# Shaping a Nanobody Against a DUF402 Protein

The target is a DUF402 domain-containing protein from Deinococcus, and the binder is a 115-residue nanobody, numbered sequentially rather than by an antibody scheme. All structures and outcomes here are predictions from a structural model, plausible but never measured.

Target sequence: MHPIKVSLHDTWLNLHTEPKGVRPVDRYQRTGFGLYVARPFQNHPRIRYWEAHLIPELGLQVNVFHYHPDCKASHDYYLDVMRIEQKGHQWCTEDYYLDLLVYQGSHARILDTDEYLHAVQDGTLSAENAEFALMTAHKTLNNLGAFGYDMDAWLASEGIELFWKPEAVTSR

Starting nanobody: QVQLVESGGALVQPGGSLRLSCAASGFIYPILQMRWYRQAPGKEREWVAGMIVFTGSKSYEDSVKGRFTISRDDARNTVYLQMNSLKPEDTAVYYCNVYSGRDYWGQGTQVTVSS

The two are predicted to dock like this:
């Protein structure tokens, strides 16, 4: 049984409370489309730094991971399908199991369909949230395909321009 | 110091009702989720119901939907499980689980549904 993963971002305290602990955040920035977050990963064997954009309107968290020198990811973006709600300086995320790997300009893959189906079957995901997650994942994949898997071009067509730290970009 | 104090477990006839409580105290970080689990003899612990504190969103395992209701008293930091139309298969030790940066577990309260 895997309950829905929930996290809380406190932009005044610069704290991210996530399933494995409470993490100090280097930078939060409000955007016209959501919230940017950047922080190191502590003691992770492959990942040294994490940046993300929380985009409530799309039901997505767009992640960029920066790896240790001996490690490399095969993907450019990692997308979590989730509901994102803001109340003042706090942002809450509900992760609905489905993720996408994006290989910029090439292809994308939906991940964890089996975990999603188990959550639907045992009632962990409500019918409403299961519908939202599936529709969001498919809409995202279809839009990526329509733009030749150029995620920056797709998001620009939605009026969204993501930014990343130069150090984070140079580690890709 | 984190404390979870569960109460309300009892012996009840089929078709009866019980209300379980879990009082949470001593948390330093925000409580993100409050949940109920149960474990019947010889079975694995299974999730029953959950609430996301920030949104108030509630979810239930299919076999208890429409019979069980999770709720919270914000002022007392207490989560409840109202169990109606109880069946013998609901017999189990019920555990409170609170997520606040990590998982915290109560000691459990026994619910027995038997004629």
């Amino acid at each position: 049984m895997h309950p829905i993963k929930v996290s809380l971002h406190d932009t005044w305290l610069n704290l991210h409370t996530e399933p494995k602990g409470v993490r100090p955040v280097d930078r939060y920035q409000r955007t016209g489309f959501g919230l940017y977050v950047a922080r190191p990963f502590q003691n992770h064997p492959r990942i040294r730094y994490w940046e993300a954009h929380l985009i409530p309107e799309l039901g997505l968290q767009v992640n960029v991971f920066h790896y240790h020198p001996d490690c490399k990811a095969s993907h450019d973006y990692y997308l979590d399908v989730m509901r994102i709600e803001q109340k003042g300086h706090q942002w809450c995320t509900e992760d609905y199991y489905l993720d996408l790997l994006v290989y910029q300009g090439s292809h994308a893959r939906i991940l964890d369909t089996d975990e999603y189906l188990h959550a639907v079957q045992d009632g962990t995901l409500s019918a409403e949230n299961a519908e939202f997650a599936l529709m969001t994942a498919h809409k995202t994949l279809n839009n990526l395909g329509a733009f030749g898997y150029d995620m920056d071009a797709w998001l620009a067509s939605e009026g969204i321009e993501l930014f990343w730290k130069p150090e984070a970009v140079t580690s890709r | 110091q984190v404390q979870l104090v569960e109460s309300g477990g009892a012996l009840v006839q089929p078709g009866g009702s019980l209300r379980l409580s879990c009082a949470a105290s001593g948390f330093i970080y925000p409580i993100l989720q409050m949940r109920w689990y149960r474990q019947a003899p010889g079975k694995e612990r299974e999730w029953v119901a959950g609430m996301i504190v920030f949104t108030g969103s509630k979810s239930y395992e299919d076999s208890v939907k429409g019979r069980f209701t999770i709720s919270r008293d914000d002022a007392r930091n207490t989560v409840y499980l109202q169990m109606n139309s109880l069946k013998p298969e609901d017999t189990a030790v019920y555990y409170c689980n609170v997520y606040s940066g990590r998982d915290y577990w109560g000691q459990g309260t026994q619910v027995t549904v038997s004629s």

The nanobody's CDR1 lies across target strands bearing Val6, Leu8, Thr17 and Val22. CDR2 reaches target Glu85, Lys87 and Glu94, while CDR3 follows the backbone from Glu18 to Gly21. Framework Trp47 rests on target Gly123 and Thr124.

Each design mutates the parent, meaning the best design so far. Mutated residues always belong to the nanobody, and the residues they contact belong to the target.

## Phenylalanine 54 to threonine

Phe54 in CDR2 packs against Leu8, Glu85, Lys87, Gln90 and Cys92, and its backbone hydrogen-bonds to Lys87. With threonine, the design is predicted to bind far worse than the parent. No reliable binding arrangement emerges, probably because so small a side chain cannot cover the ring's broad footprint.

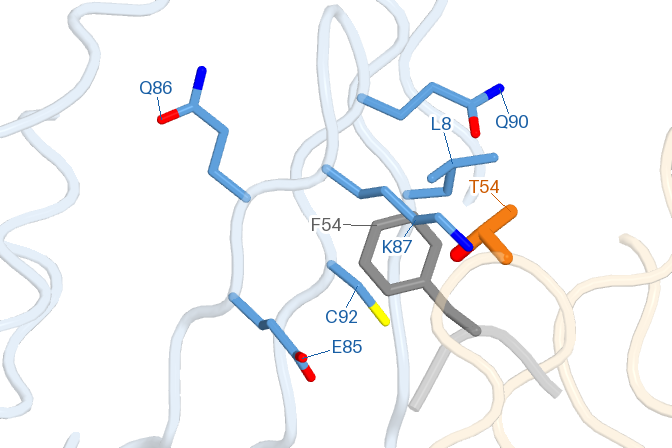
Phenylalanine 54 to threonine near target Leu8, Lys87 and Cys92, with the old side chain gray, the new one orange and target residues blue. Only one of the repeated predictions is pictured each time, with dashes for its possible hydrogen bonds; the text counts only contacts that most of the models share.

## Tyrosine 29 to phenylalanine, threonine 55 to isoleucine

Tyr29 in CDR1 rests on Val22, and Thr55 in CDR2 hydrogen-bonds to Glu94. The computed result is much weaker binding, and the model cannot place the nanobody with confidence. Isoleucine cannot donate a hydrogen bond to the glutamate, but both mutations remove a hydroxyl and either could be responsible.

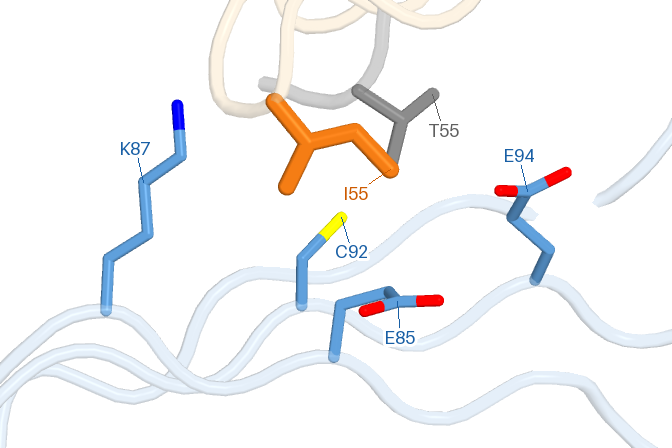
Threonine 55 to isoleucine beside target Glu85 and Glu94.

## Tyrosine 29 to aspartate, serine 59 to histidine

Here Tyr29, over Val22, changes together with CDR2 Ser59, which only grazes Gly123 and Thr124. The variant is expected to be a worse binder than the parent. Asp29 still meets Val22, and His59 packs on Ile4. A carboxylate may suit the nonpolar valine poorly, though the two effects cannot be separated.

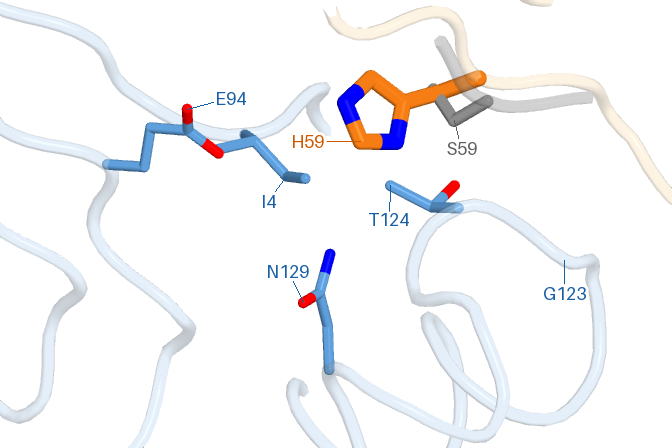
Serine 59 to histidine near target Ile4, Gly123 and Thr124.

## Tyrosine 29 to leucine

This time only the ring on Val22 is replaced. Against the parent, the leucine design is predicted to bind worse. Leu29 keeps the valine contact, while nearby nanobody Leu32 loses touch with Ser7. Hydrophobicity alone seems insufficient here.

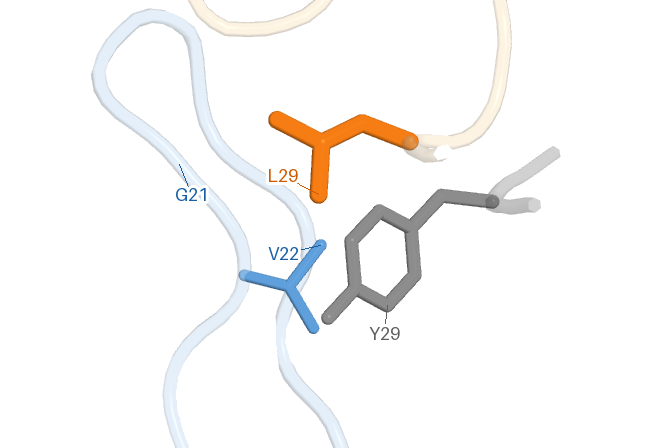
Tyrosine 29 to leucine beside target Gly21 and Val22.

## Isoleucine 52 to phenylalanine

Ile52 in CDR2 packs against Val6 and Glu94. Modelled binding is far weaker with phenylalanine, and no dependable placement is found. The rigid ring may not fit a space suited to a compact, branched side chain.

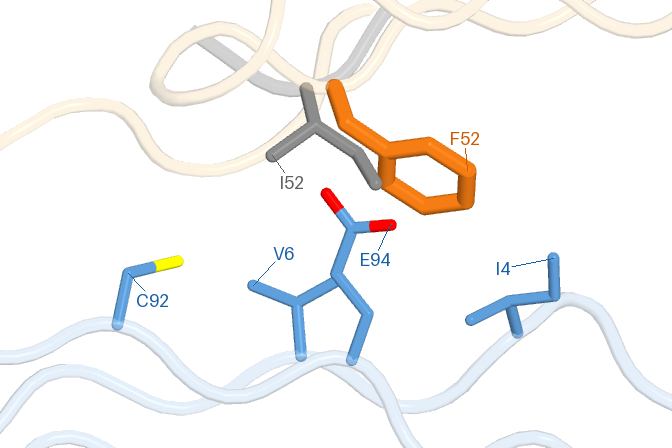
Isoleucine 52 to phenylalanine near target Val6 and Glu94.

## Tyrosine 29 to arginine

A long, positively charged side chain replaces the tyrosine on Val22. This variant is predicted to be a far worse binder than the parent. The model settles on no convincing complex, perhaps because arginine is a poor substitute for a ring on a nonpolar surface.

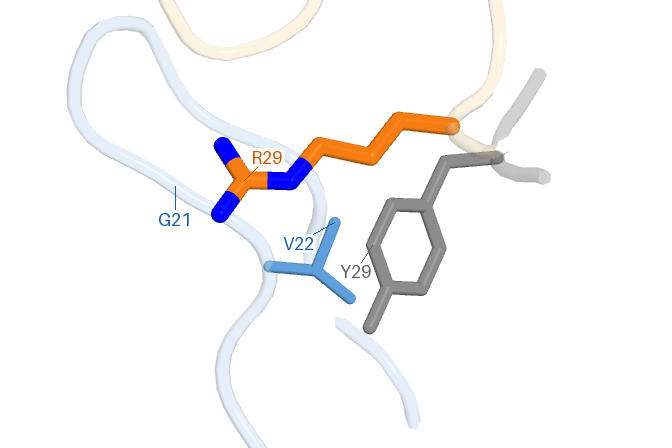
Tyrosine 29 to arginine beside target Gly21 and Val22.

## Threonine 55 to asparagine

The hydroxyl of Thr55 hydrogen-bonds to Glu94. With asparagine, the design is predicted to bind better, and it becomes the new parent. Asn55 bonds to both Glu85 and Glu94, as its amide can donate two hydrogen bonds. That bridge likely outweighs the loss of a bond between nanobody Tyr99 and the Pro19 backbone.

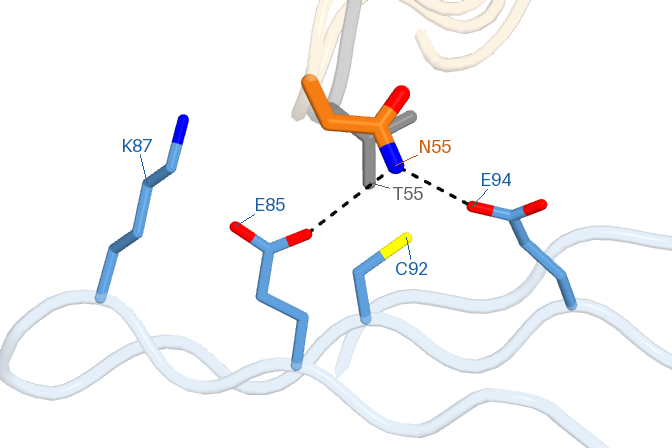
Threonine 55 to asparagine beside target Glu85 and Glu94.

## Glutamine 33 to valine, tyrosine 99 to leucine

Gln33 in CDR1 hydrogen-bonds to the Ile4 backbone and packs on Val6. Tyr99 in CDR3 bonds to the Glu18 backbone and packs on Pro19. Computed binding is essentially unaltered, so the parent stays.

Both hydrogen bonds disappear, but Val33 and Leu99 preserve the packing. Elsewhere, nanobody Leu32 gains Glu18 and Trp47 loses Gly123. The bonds may be dispensable, or the changes may offset one another.

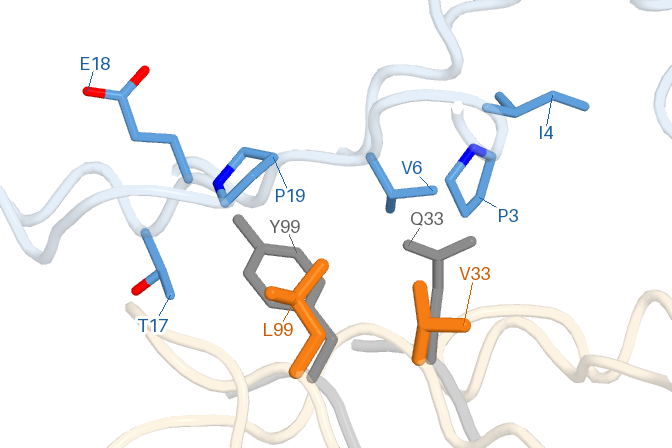
Glutamine 33 to valine and tyrosine 99 to leucine near target Ile4, Val6, Glu18 and Pro19.

## Leucine 32 to isoleucine, phenylalanine 54 to leucine

Leu32 in CDR1 touches Val6, Ser7, Leu8 and Thr17, while Phe54 spans the patch around Lys87. The variant is expected to be a much poorer binder than the parent.

Ile32 loses Ser7. Leu54 keeps the backbone bond but packs only on Lys87 and Cys92. Three other contacts also go: nanobody Arg35 with Pro3, Trp47 with Gly123, and the Asn55 bond to Glu94. The smaller footprint at 54 is a plausible cause, although Ile32 may contribute.

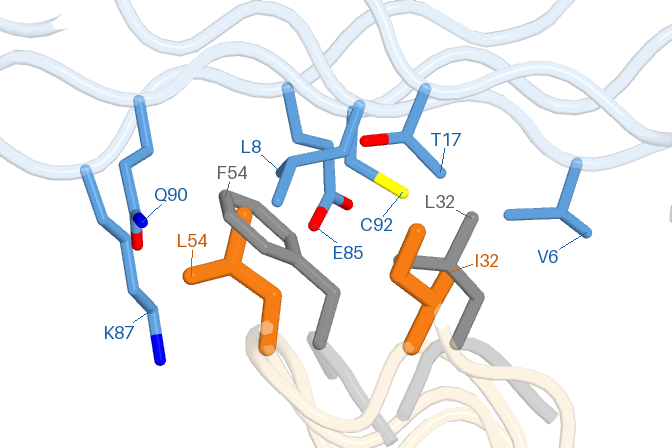
Leucine 32 to isoleucine and phenylalanine 54 to leucine near target Val6, Leu8, Lys87 and Cys92.

## Isoleucine 52 to methionine

A flexible, unbranched side chain replaces the isoleucine against Val6 and Glu94. The design is predicted to bind far worse than the parent. Met52 touches the same two residues, so the contacts do not explain the drop. As with phenylalanine, shape may be the problem.

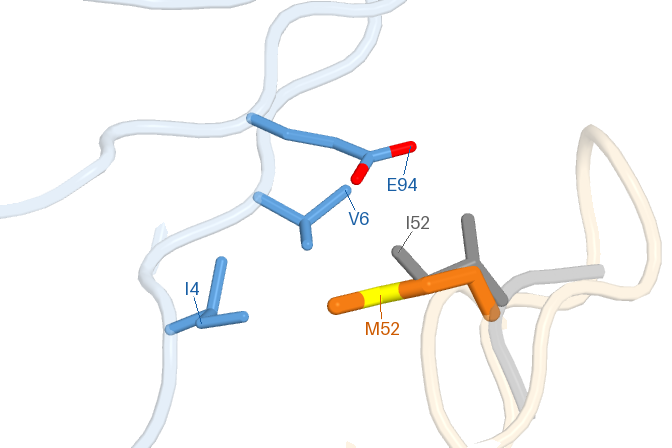
Isoleucine 52 to methionine near target Ile4, Val6 and Glu94.

## Tyrosine 29 to tryptophan

The ring on Val22 gives way to a larger one. Modelled binding is about the same, and tyrosine is kept. Trp29 also packs on Val22, suggesting that a broad aromatic face serves this position and extra bulk adds little.

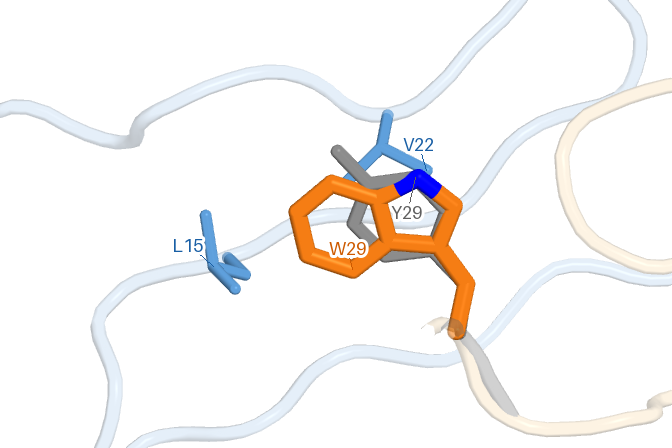
Tyrosine 29 to tryptophan near target Leu15 and Val22.

## Serine 57 to arginine, glycine 101 to aspartate

Ser57 in CDR2 has no consistent target contact, while Gly101 in CDR3 forms a backbone-to-backbone hydrogen bond with Gly21. The variant is predicted to be a better binder and takes over as parent, carrying Asn55 with it.

Arg57 forms salt bridges with Glu85 and Glu94 and packs on the latter, despite the like charge of nearby Arg83. Asp101 only brushes the stretch from Pro19 to Val22, and nanobody Leu32 loses Ser7. The salt bridges are the likeliest explanation, but neither mutation is tested alone.

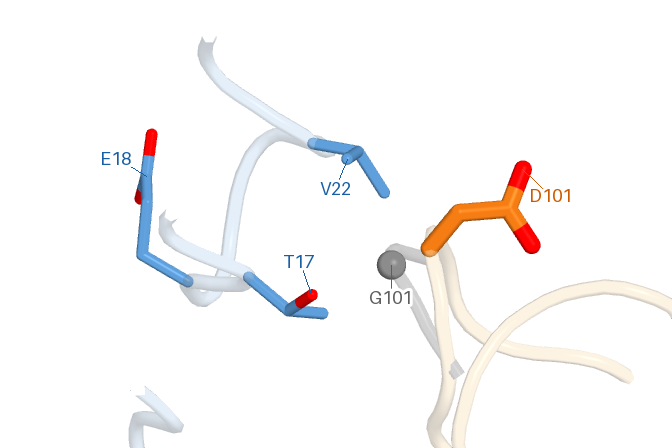
Glycine 101 to aspartate near target Thr17, Glu18 and Val22.

## Leucine 32 to phenylalanine

Leu32 now packs on Val6, Leu8 and Thr17. With phenylalanine, the design is predicted to bind far worse than the parent. Phe32 keeps those neighbours and adds Ser7 and Glu18, so lost contact is not the explanation. The ring may crowd the site: touching more need not mean fitting better.

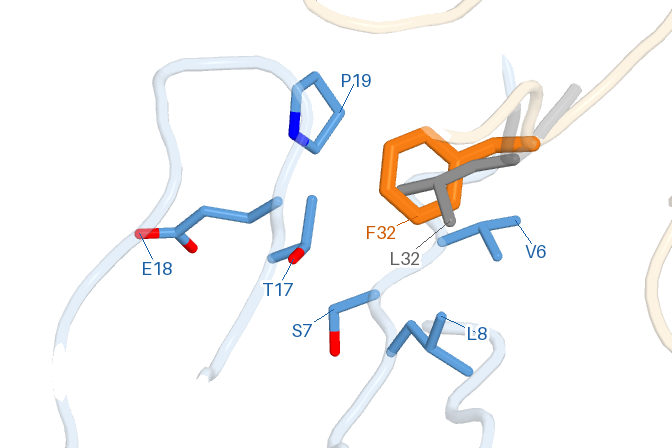
Leucine 32 to phenylalanine near target Val6, Leu8, Thr17 and Glu18.

## Isoleucine 52 to threonine, tyrosine 99 to phenylalanine

Ile52 lies against Val6 and Glu94, and Tyr99 now only packs on Pro19. Computed binding is little changed, and neither mutation is adopted.

Thr52 retains its packing and hydrogen-bonds to Glu94, while Phe99 touches Glu18 and Pro19. Nanobody Leu32 regains Ser7, and Phe54 adds Gln86. Threonine branches at the beta carbon like isoleucine, which may explain why it appears tolerated where methionine and phenylalanine are not.

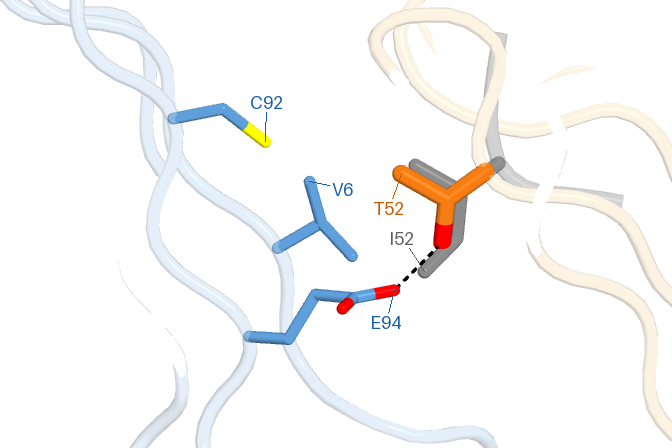
Isoleucine 52 to threonine near target Val6, Cys92 and Glu94.

## Tyrosine 99 to asparagine

A small amide replaces the ring resting on Pro19. The variant is expected to be a better binder than the parent and is adopted. Asn99 still packs on Pro19 and hydrogen-bonds to its backbone, while nanobody Leu32 gains Ser7, Glu18 and Pro19. A short polar side chain probably reaches the backbone well and lets CDR1 settle closer.

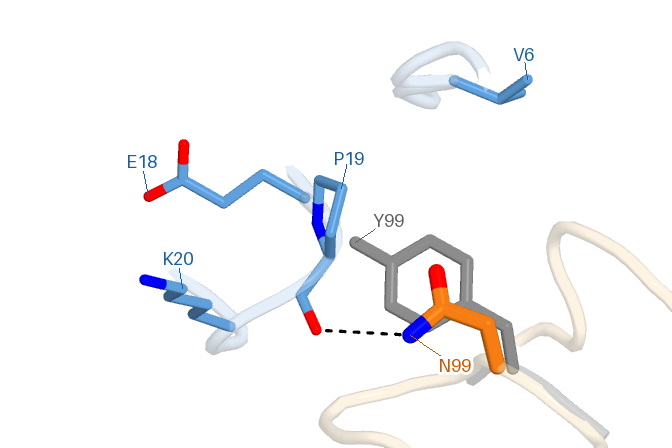
Tyrosine 99 to asparagine near target Glu18, Pro19 and Lys20.

## What this target wants from a binder

The best design overall carries Asn55, Arg57, Asn99 and Asp101. It is predicted to bind far better than the starting nanobody, with a confidently modelled interface in which Asp101 makes the backbone bond to Gly21.

Final nanobody: QVQLVESGGALVQPGGSLRLSCAASGFIYPILQMRWYRQAPGKEREWVAGMIVFNGRKSYEDSVKGRFTISRDDARNTVYLQMNSLKPEDTAVYYCNVNSDRDYWGQGTQVTVSS

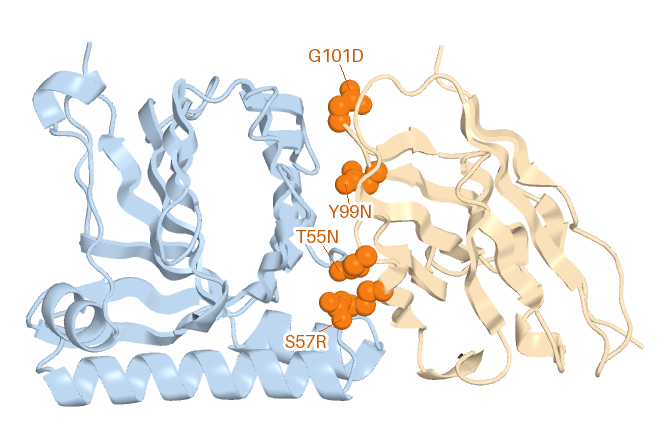
The final complex, with the target pale blue, the nanobody pale orange and side chains that differ from the start as orange spheres.

The predictions favor a closely fitted hydrophobic core: phenylalanine at 54 between target Leu8 and Lys87, leucine at 32 over Val6 and Thr17, and a compact beta-branched residue at 52. Against target Val22, they favor tyrosine or tryptophan at 29.

Around that core, they favor polar groups with specific partners. Asparagine at 55, and probably arginine at 57, suit target Glu85 and Glu94, while asparagine at 99 suits the Pro19 backbone.

The changes to avoid, on these predictions, are shrinking position 54, enlarging 32, placing methionine or phenylalanine at 52, and trading the ring at 29 for leucine or a charged side chain.